Q: The target is a diamine N-acetyltransferase from Bacillota.

Target sequence: MMLRSLKNEDAPFMLEWMHDESVVHNLHKNFASFTIEDCYRFIDFSTKEQGKDIHFAIVRDDGSDEYLGTISLKNIDRETKSAEFGITIRKSAMGTGCSQEAMEELLSKVIKENGITRVYWCVDTKNVRALKFYDKNGYSRICITDVEDIYSLVLSSGQYNRDEIDSYVWYLYDIDSGNL

Starting binder: MLERLSREEAERLAEEAVEEFDLTEFLKSEVRDDGDLTVYMFEFRPKDSSPGFRVRFVLIFKDGGLVQIKFSYYFL

Structure prediction before any mutation:
Amino acid sequence: MMLRSLKNEDAPFMLEWMHDESVVHNLHKNFASFTIEDCYRFIDFSTKEQGKDIHFAIVRDDGSDEYLGTISLKNIDRETKSAEFGITIRKSAMGTGCSQEAMEELLSKVIKENGITRVYWCVDTKNVRALKFYDKNGYSRICITDVEDIYSLVLSSGQYNRDEIDSYVWYLYDIDSGNL
Amino acid sequence: MLERLSREEAERLAEEAVEEFDLTEFLKSEVRDDGDLTVYMFEFRPKDSSPGFRVRFVLIFKDGGLVQIKFSYYFL
């Protein structure tokens, strides 16, 4: 697989996973109400230099350019050199290893190119597949309140209420604590 | 005075973003001090978008000078 910029041809497949209850039921976002036009707008934002959020298509690297999912760095902060990670894979691409391959590319190359040294994310406790995936691949759970600068960013982001933050499992990847 | 100048610049930049990205539904704005930083946040919904679509424009000032712009878009 490889990473590339999102394009309009990806929109029907993005909408596919947004409307797939087996993919989104533990993501705590109202994806079911989103339309193809929302996907086009999202793609348009992702291709402009303003914004600074980073979104890539995960695609099959066999000449087909088949869209497998989206991988992102959000809430990028220069002062703390941190960003929030996100990934969503089409059901048909699950169990293929593409999630780990995409994540390795992001964490080994993309964050360094963008001056990011810490990447965090959260998982609903009911999302057993995601928890097993991250734990099996050696990612570290944290107590988010112990990482005060990131906790402050999460609180101020407006994407989570206090109860959600307290109920999630949080992970942190720190480039300085890896095998470097 | 530095705070007033940074507020005026933050509002001007937010108005430019509104025009550039067709962000016609203003939802909220906030300002906070975080140590030596002043952070302005503006939240919008794009014209004709689904209710859960959010665009957030954040401007960070240090000592009255703009040091970072964040432009985020996401689904609620």

A: All structures and binding effects here are computed, not measured.

Q: The first candidate changes binder Asp34 to His and Phe53 to Leu. Asp34 has no stable contact, while Phe53 lies against target Asp38, Arg41, Phe42 and Phe45. Is the predicted effect on affinity positive, negative or null?

A: Strongly negative. No reliable bound structure emerges, so there are no contacts to explain why. The starting binder remains the parent.

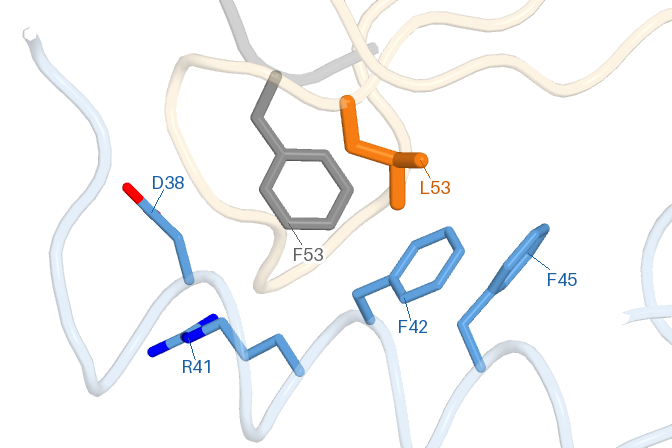
Binder Phe53 to Leu beside target Asp38, Arg41, Phe42 and Phe45, with the old side chain gray, the new orange and target residues blue. Dashes in these pictures mark polar contacts in a single prediction; a bond that most other predictions lack is treated as absent in the text.

Q: Take Phe75 to Pro with Leu76 to Phe. Phe75 nestles among target Met18, Phe31, Phe34 and Phe42, and the backbones of binder Phe75 and Leu76 hydrogen-bond to target Lys29 and Asn30, respectively. Is tighter binding predicted?

A: No, weaker, and the placement is uncertain. Proline lacks both an aromatic ring and a backbone NH, so it may disrupt this strand end.

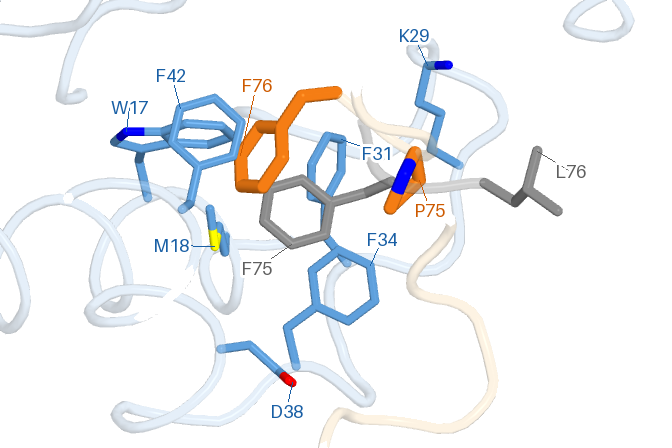
Phe75 to Pro and Leu76 to Phe, overlaid on the parent's pose near target Met18, Lys29, Phe31, Phe34 and Phe42.

Q: Binder Val58 makes no lasting contact. Tyr73 touches target Phe42, Phe45, Ser46, Asp53 and His55, hydrogen-bonding to Ser46's backbone. True or false: Val58 to Ala with Tyr73 to Met strengthens predicted binding.

A: False; it is essentially unchanged, and the parent stays. Met73 keeps target Phe42, Phe45 and Ser46 without the hydrogen bond, suggesting that hydrophobic packing can suffice here.

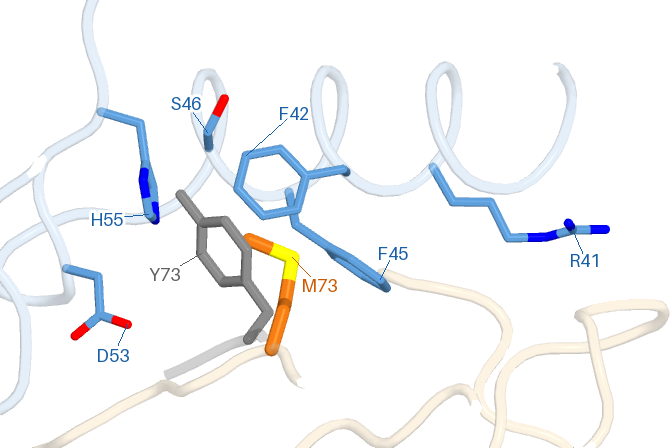
Tyr73 to Met near target Phe42, Phe45, Ser46, Asp53 and His55.

Q: Binder Val67 grazes target Arg78, and Phe75 fills its hydrophobic pocket. Does Val67 to Ile with Phe75 to Tyr enhance predicted binding?

A: No, it reduces it greatly, leaving no dependable pose. Burying a hydroxyl among nonpolar groups could be costly, though Ile67 may contribute.

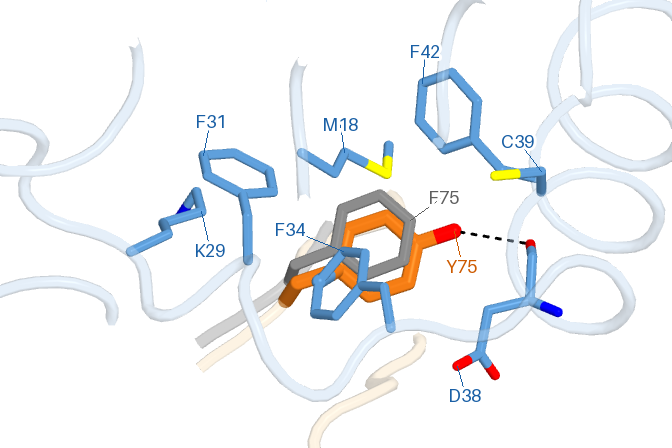
Phe75 to Tyr among target Met18, Phe31, Phe34 and Phe42.

Q: Neither binder Asp34 nor Leu37 steadily touches the target. What is the predicted verdict on Asp34 to His with Leu37 to Met?

A: Favourable; binding goes up, and this becomes the parent. His34 still lacks a steady partner, but Met37 reaches target Glu79. Its longer, flexible chain may extend the interface, although neither mutation is tested alone.

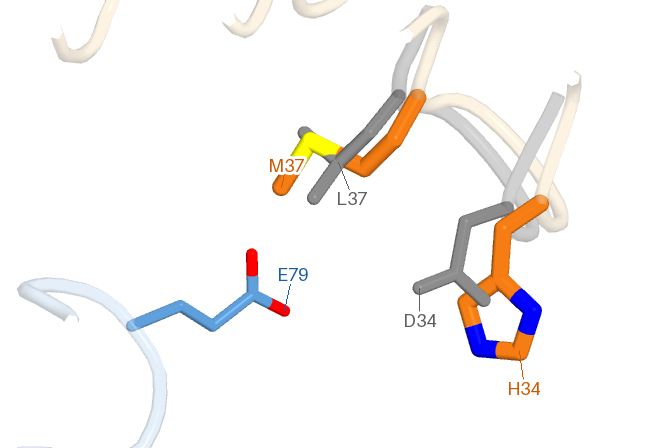
Asp34 to His and Leu37 to Met, with target Glu79.

Q: Binder Phe53 contacts target Asp38, Arg41, Phe42 and Phe45, and Tyr73 contacts target Phe42, Phe45, Ser46 and His55. Is predicted binding improved by Phe53 to Leu with Tyr73 to Met?

A: It appears so, and both carry forward. Leu53 retains only target Asp38, while Met73 covers target Arg41, Phe42 and Phe45. Perhaps the smaller leucine makes room for methionine on this patch. Neither mutation brought a gain with its earlier partner, so context seems to matter.

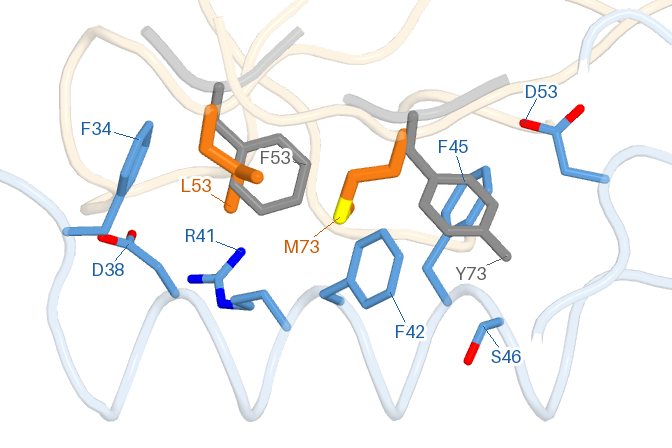
Phe53 to Leu and Tyr73 to Met beside target Asp38, Arg41, Phe42 and Phe45.

Q: Binder Phe21 rests on target Phe45 and Lys48, and Asp48 brushes target Arg41. Which way do Phe21 to Asn and Asp48 to Glu move predicted affinity?

A: Upward, giving a new parent. Asn21's backbone hydrogen-bonds to target Arg41, Glu48 has no stable contact, and binder Arg56 settles against target Ser157. Shedding the ring may let the binder seat differently, but the credit belongs to the pair.

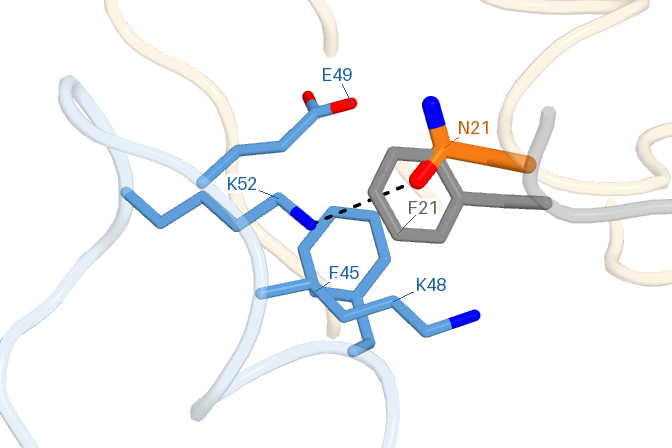
Phe21 to Asn near target Phe45, Lys48, Glu49 and Lys52.

Q: Binder Arg32 skims target Ser156. Phe71 lies against target Phe45 and Lys52 and pairs backbones with target Gly51. Is Arg32 to Ile with Phe71 to Tyr expected to bind more tightly than the parent?

A: No, far more weakly. Ile32 makes only glancing contact. Tyr71 keeps target Phe45 but loses Lys52 and the Gly51 bond, so the hydroxyl may displace the strand.

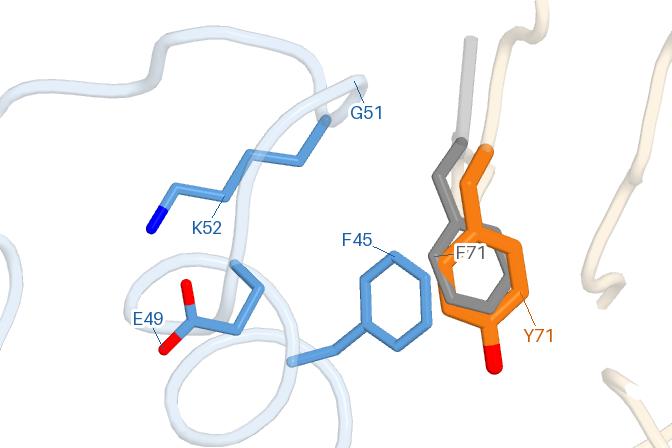
Phe71 to Tyr beside target Phe45, Glu49, Gly51 and Lys52.

Q: Now Arg32 to Ile, again at the target Ser156 fringe, accompanies Tyr74 to Thr, where the ring leans on target Gln159. True or false: predicted binding strengthens.

A: False; it gets much weaker, with no trustworthy pose. Threonine may be too short to reach target Gln159, but Ile32 is also suspect.

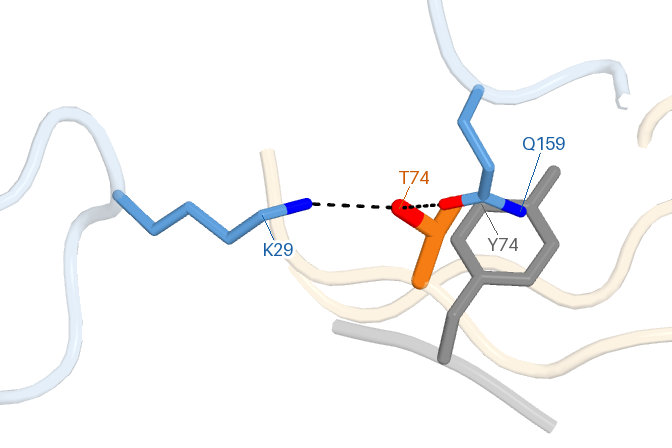
Tyr74 to Thr near target Lys29 and Gln159.

Q: Binder Val58 and Lys62 have no steady partners. Does Val58 to Ala with Lys62 to Arg enhance modelled binding?

A: No, it reduces it. Arg62 forms a salt bridge with target Asp77 and touches Glu79, but binder Met37 leaves target Glu79 and binder Arg56 stops packing against target Ser157. The new charge pair may displace useful contacts.

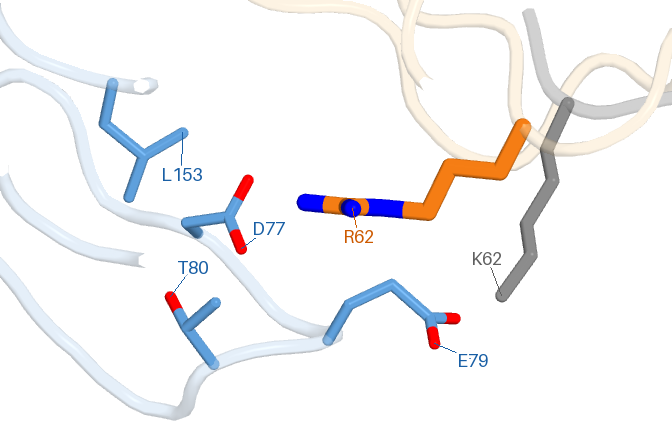
Lys62 to Arg near target Asp77 and Glu79, with the parent overlaid on the new pose.

Q: Binder Asn21 bonds through its backbone to target Arg41, and Tyr74 touches target Gln159. What verdict do the predictions give Asn21 to Phe with Tyr74 to Thr?

A: Very unfavourable; binding drops sharply. Phe21 meets target Phe45 and Gln50 instead of Arg41, and Thr74 loses target Gln159. Both Thr74 candidates fare badly, which hints that this position needs reach.

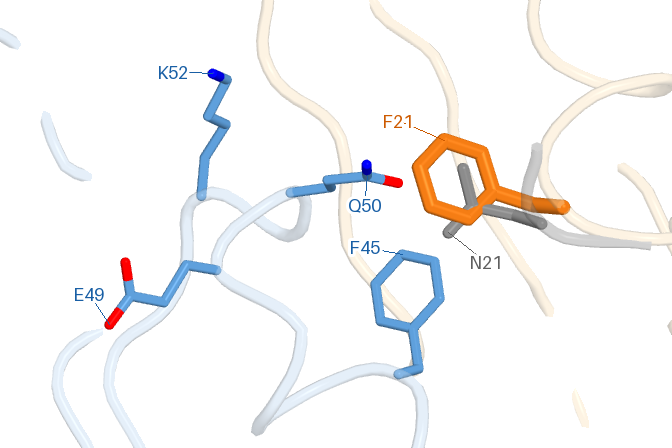
Asn21 to Phe near target Phe45, Glu49, Gln50 and Lys52.

Q: Binder Ser49 grazes target Asp38, and Leu76 pairs backbones with target Asn30. Is predicted binding improved by Ser49 to Ala with Leu76 to Val?

A: It appears not; it worsens. Ala49 still grazes target Asp38, but Val76 loses the backbone bond. Valine's branching close to the main chain might shift the binder's tail.

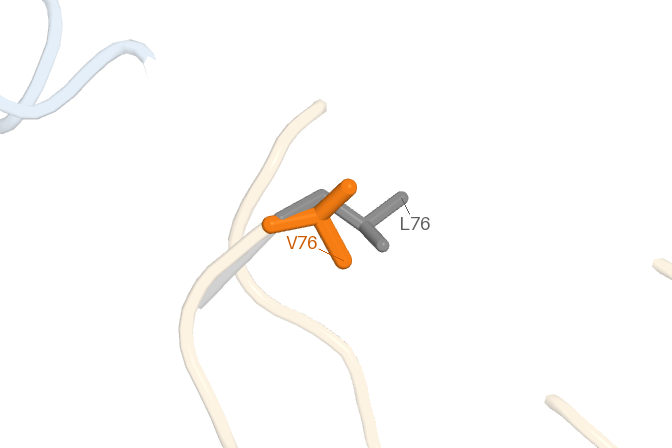
Leu76 to Val, with no target residue close enough to draw.

Q: Binder Val55 and Phe71 both touch target Phe45, with Phe71 also engaging target Gly51 and Lys52. What is the predicted effect of Val55 to Ala with Phe71 to Trp?

A: Negative. Trp71 preserves those contacts and adds a backbone bond to target Asp53, while Ala55 loses target Phe45. Lost hydrophobic cover may outweigh that gain, or tryptophan may be too bulky.

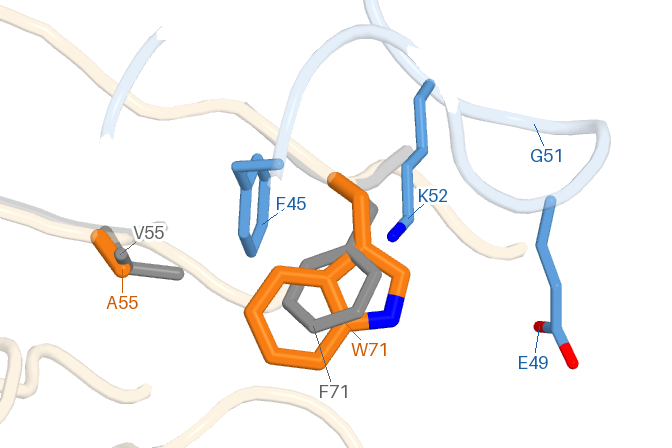
Val55 to Ala and Phe71 to Trp near target Phe45, Gly51 and Lys52.

Q: Binder Gln68 hydrogen-bonds to the backbones of target Ile76 and Arg78, and Phe71 holds target Phe45, Gly51 and Lys52. Is tighter binding predicted for Gln68 to Glu with Phe71 to Tyr?

A: No, much weaker. Glu68 loses those bonds, plausibly because a carboxylate cannot donate them and may repel target Asp77. Tyr71 touches target Phe45, Glu49 and Lys52 but again forfeits the Gly51 bond.

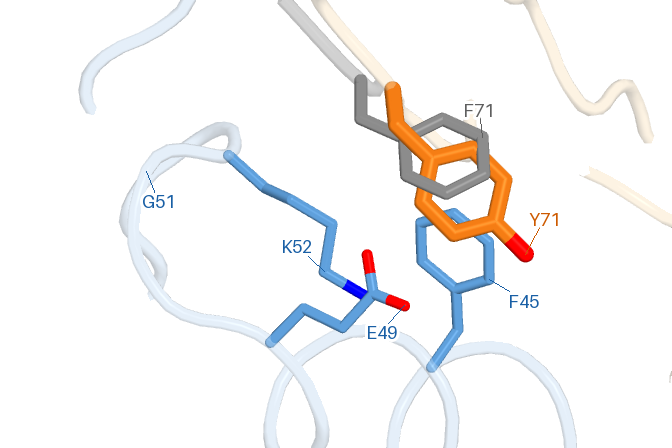
Phe71 to Tyr near target Phe45, Glu49, Gly51 and Lys52.

Q: Binder Ile69 brushes target Gly51, and Tyr74 rests on target Gln159. True or false: Ile69 to Gln with Tyr74 to Leu strengthens predicted binding.

A: False; it weakens. Both contacts persist, although binder Arg56 loses its packing against target Ser157. The contacts offer no clear explanation.

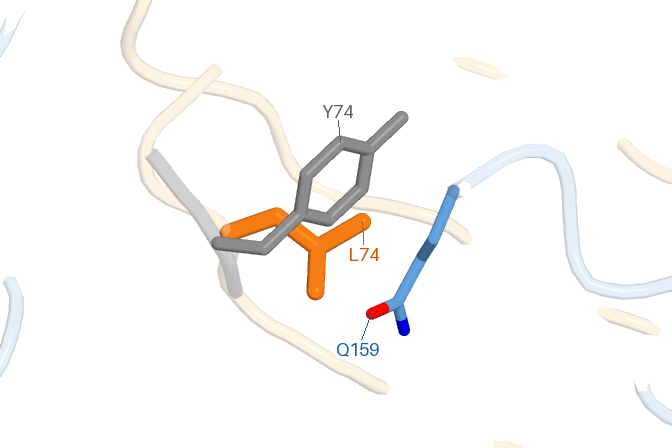
Tyr74 to Leu beside target Gln159.

Q: Binder Asp22 forms a salt bridge with target Arg41. Lys70 forms one with target Asp77 and hydrogen-bonds to target Asn75. Does Asp22 to Met with Lys70 to Phe enhance predicted binding?

A: No, it reduces it greatly. Met22 turns to target Phe45, and Phe70 hardly meets target Asn75. Nonpolar replacements probably cannot repay the lost charge pairing.

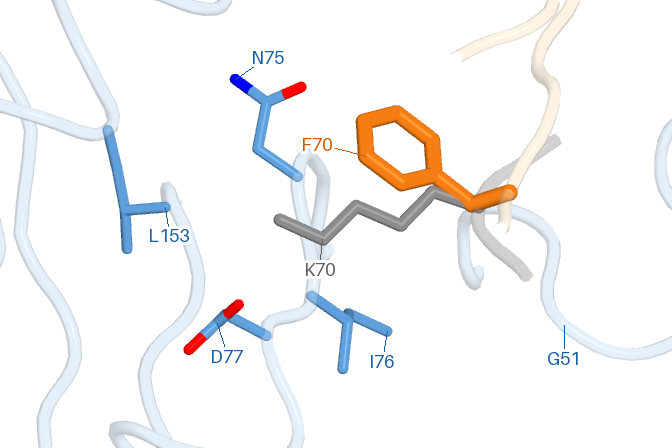
Lys70 to Phe near target Asn75, Ile76 and Asp77.

Q: Which design is best overall?

A: The parent carrying Phe21 to Asn, Asp34 to His, Leu37 to Met, Asp48 to Glu, Phe53 to Leu and Tyr73 to Met. It is predicted to bind far better than the starting binder, with a confidently modelled interface.

Final binder: MLERLSREEAERLAEEAVEENDLTEFLKSEVRDHGDMTVYMFEFRPKESSPGLRVRFVLIFKDGGLVQIKFSMYFL

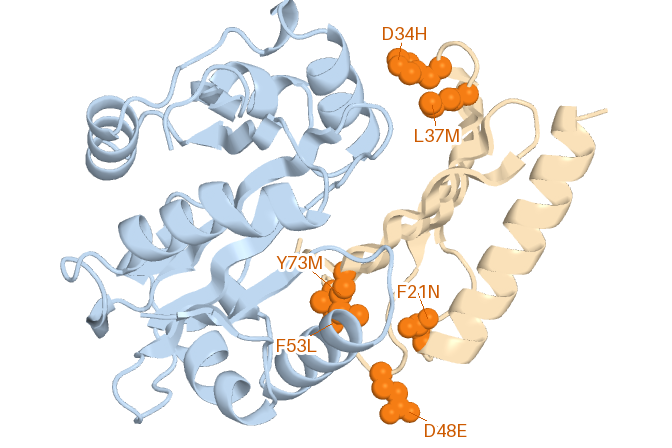
The final complex, target pale blue and binder pale orange, with mutated side chains as orange spheres.

Q: What does this target want from a binder?

A: The predictions favor hydrophobic side chains on its aromatic surface: binder Phe75 among target Met18, Phe31, Phe34 and Phe42, and binder Val55, Phe71 and Met73 around target Phe45, with the smaller Leu53 alongside. At the edges they favor binder Met37 reaching target Glu79, binder Tyr74 on target Gln159, and Asn over Phe at binder position 21.

Polar partners surround that core. Binder Asp22 pairs with target Arg41, Lys70 with target Asp77, Ser50 with target Asp38, and Gln68 and Arg56 with target backbone. Binder positions 71 and 76 pair backbones with target Gly51 and Asn30.

The predictions discourage tyrosine at binder positions 71 and 75, proline at 75, shrinking 55 or 74, an acid at 68, and nonpolar residues at 22, 32 or 70. Because every mutation comes with a partner, each preference is an inference.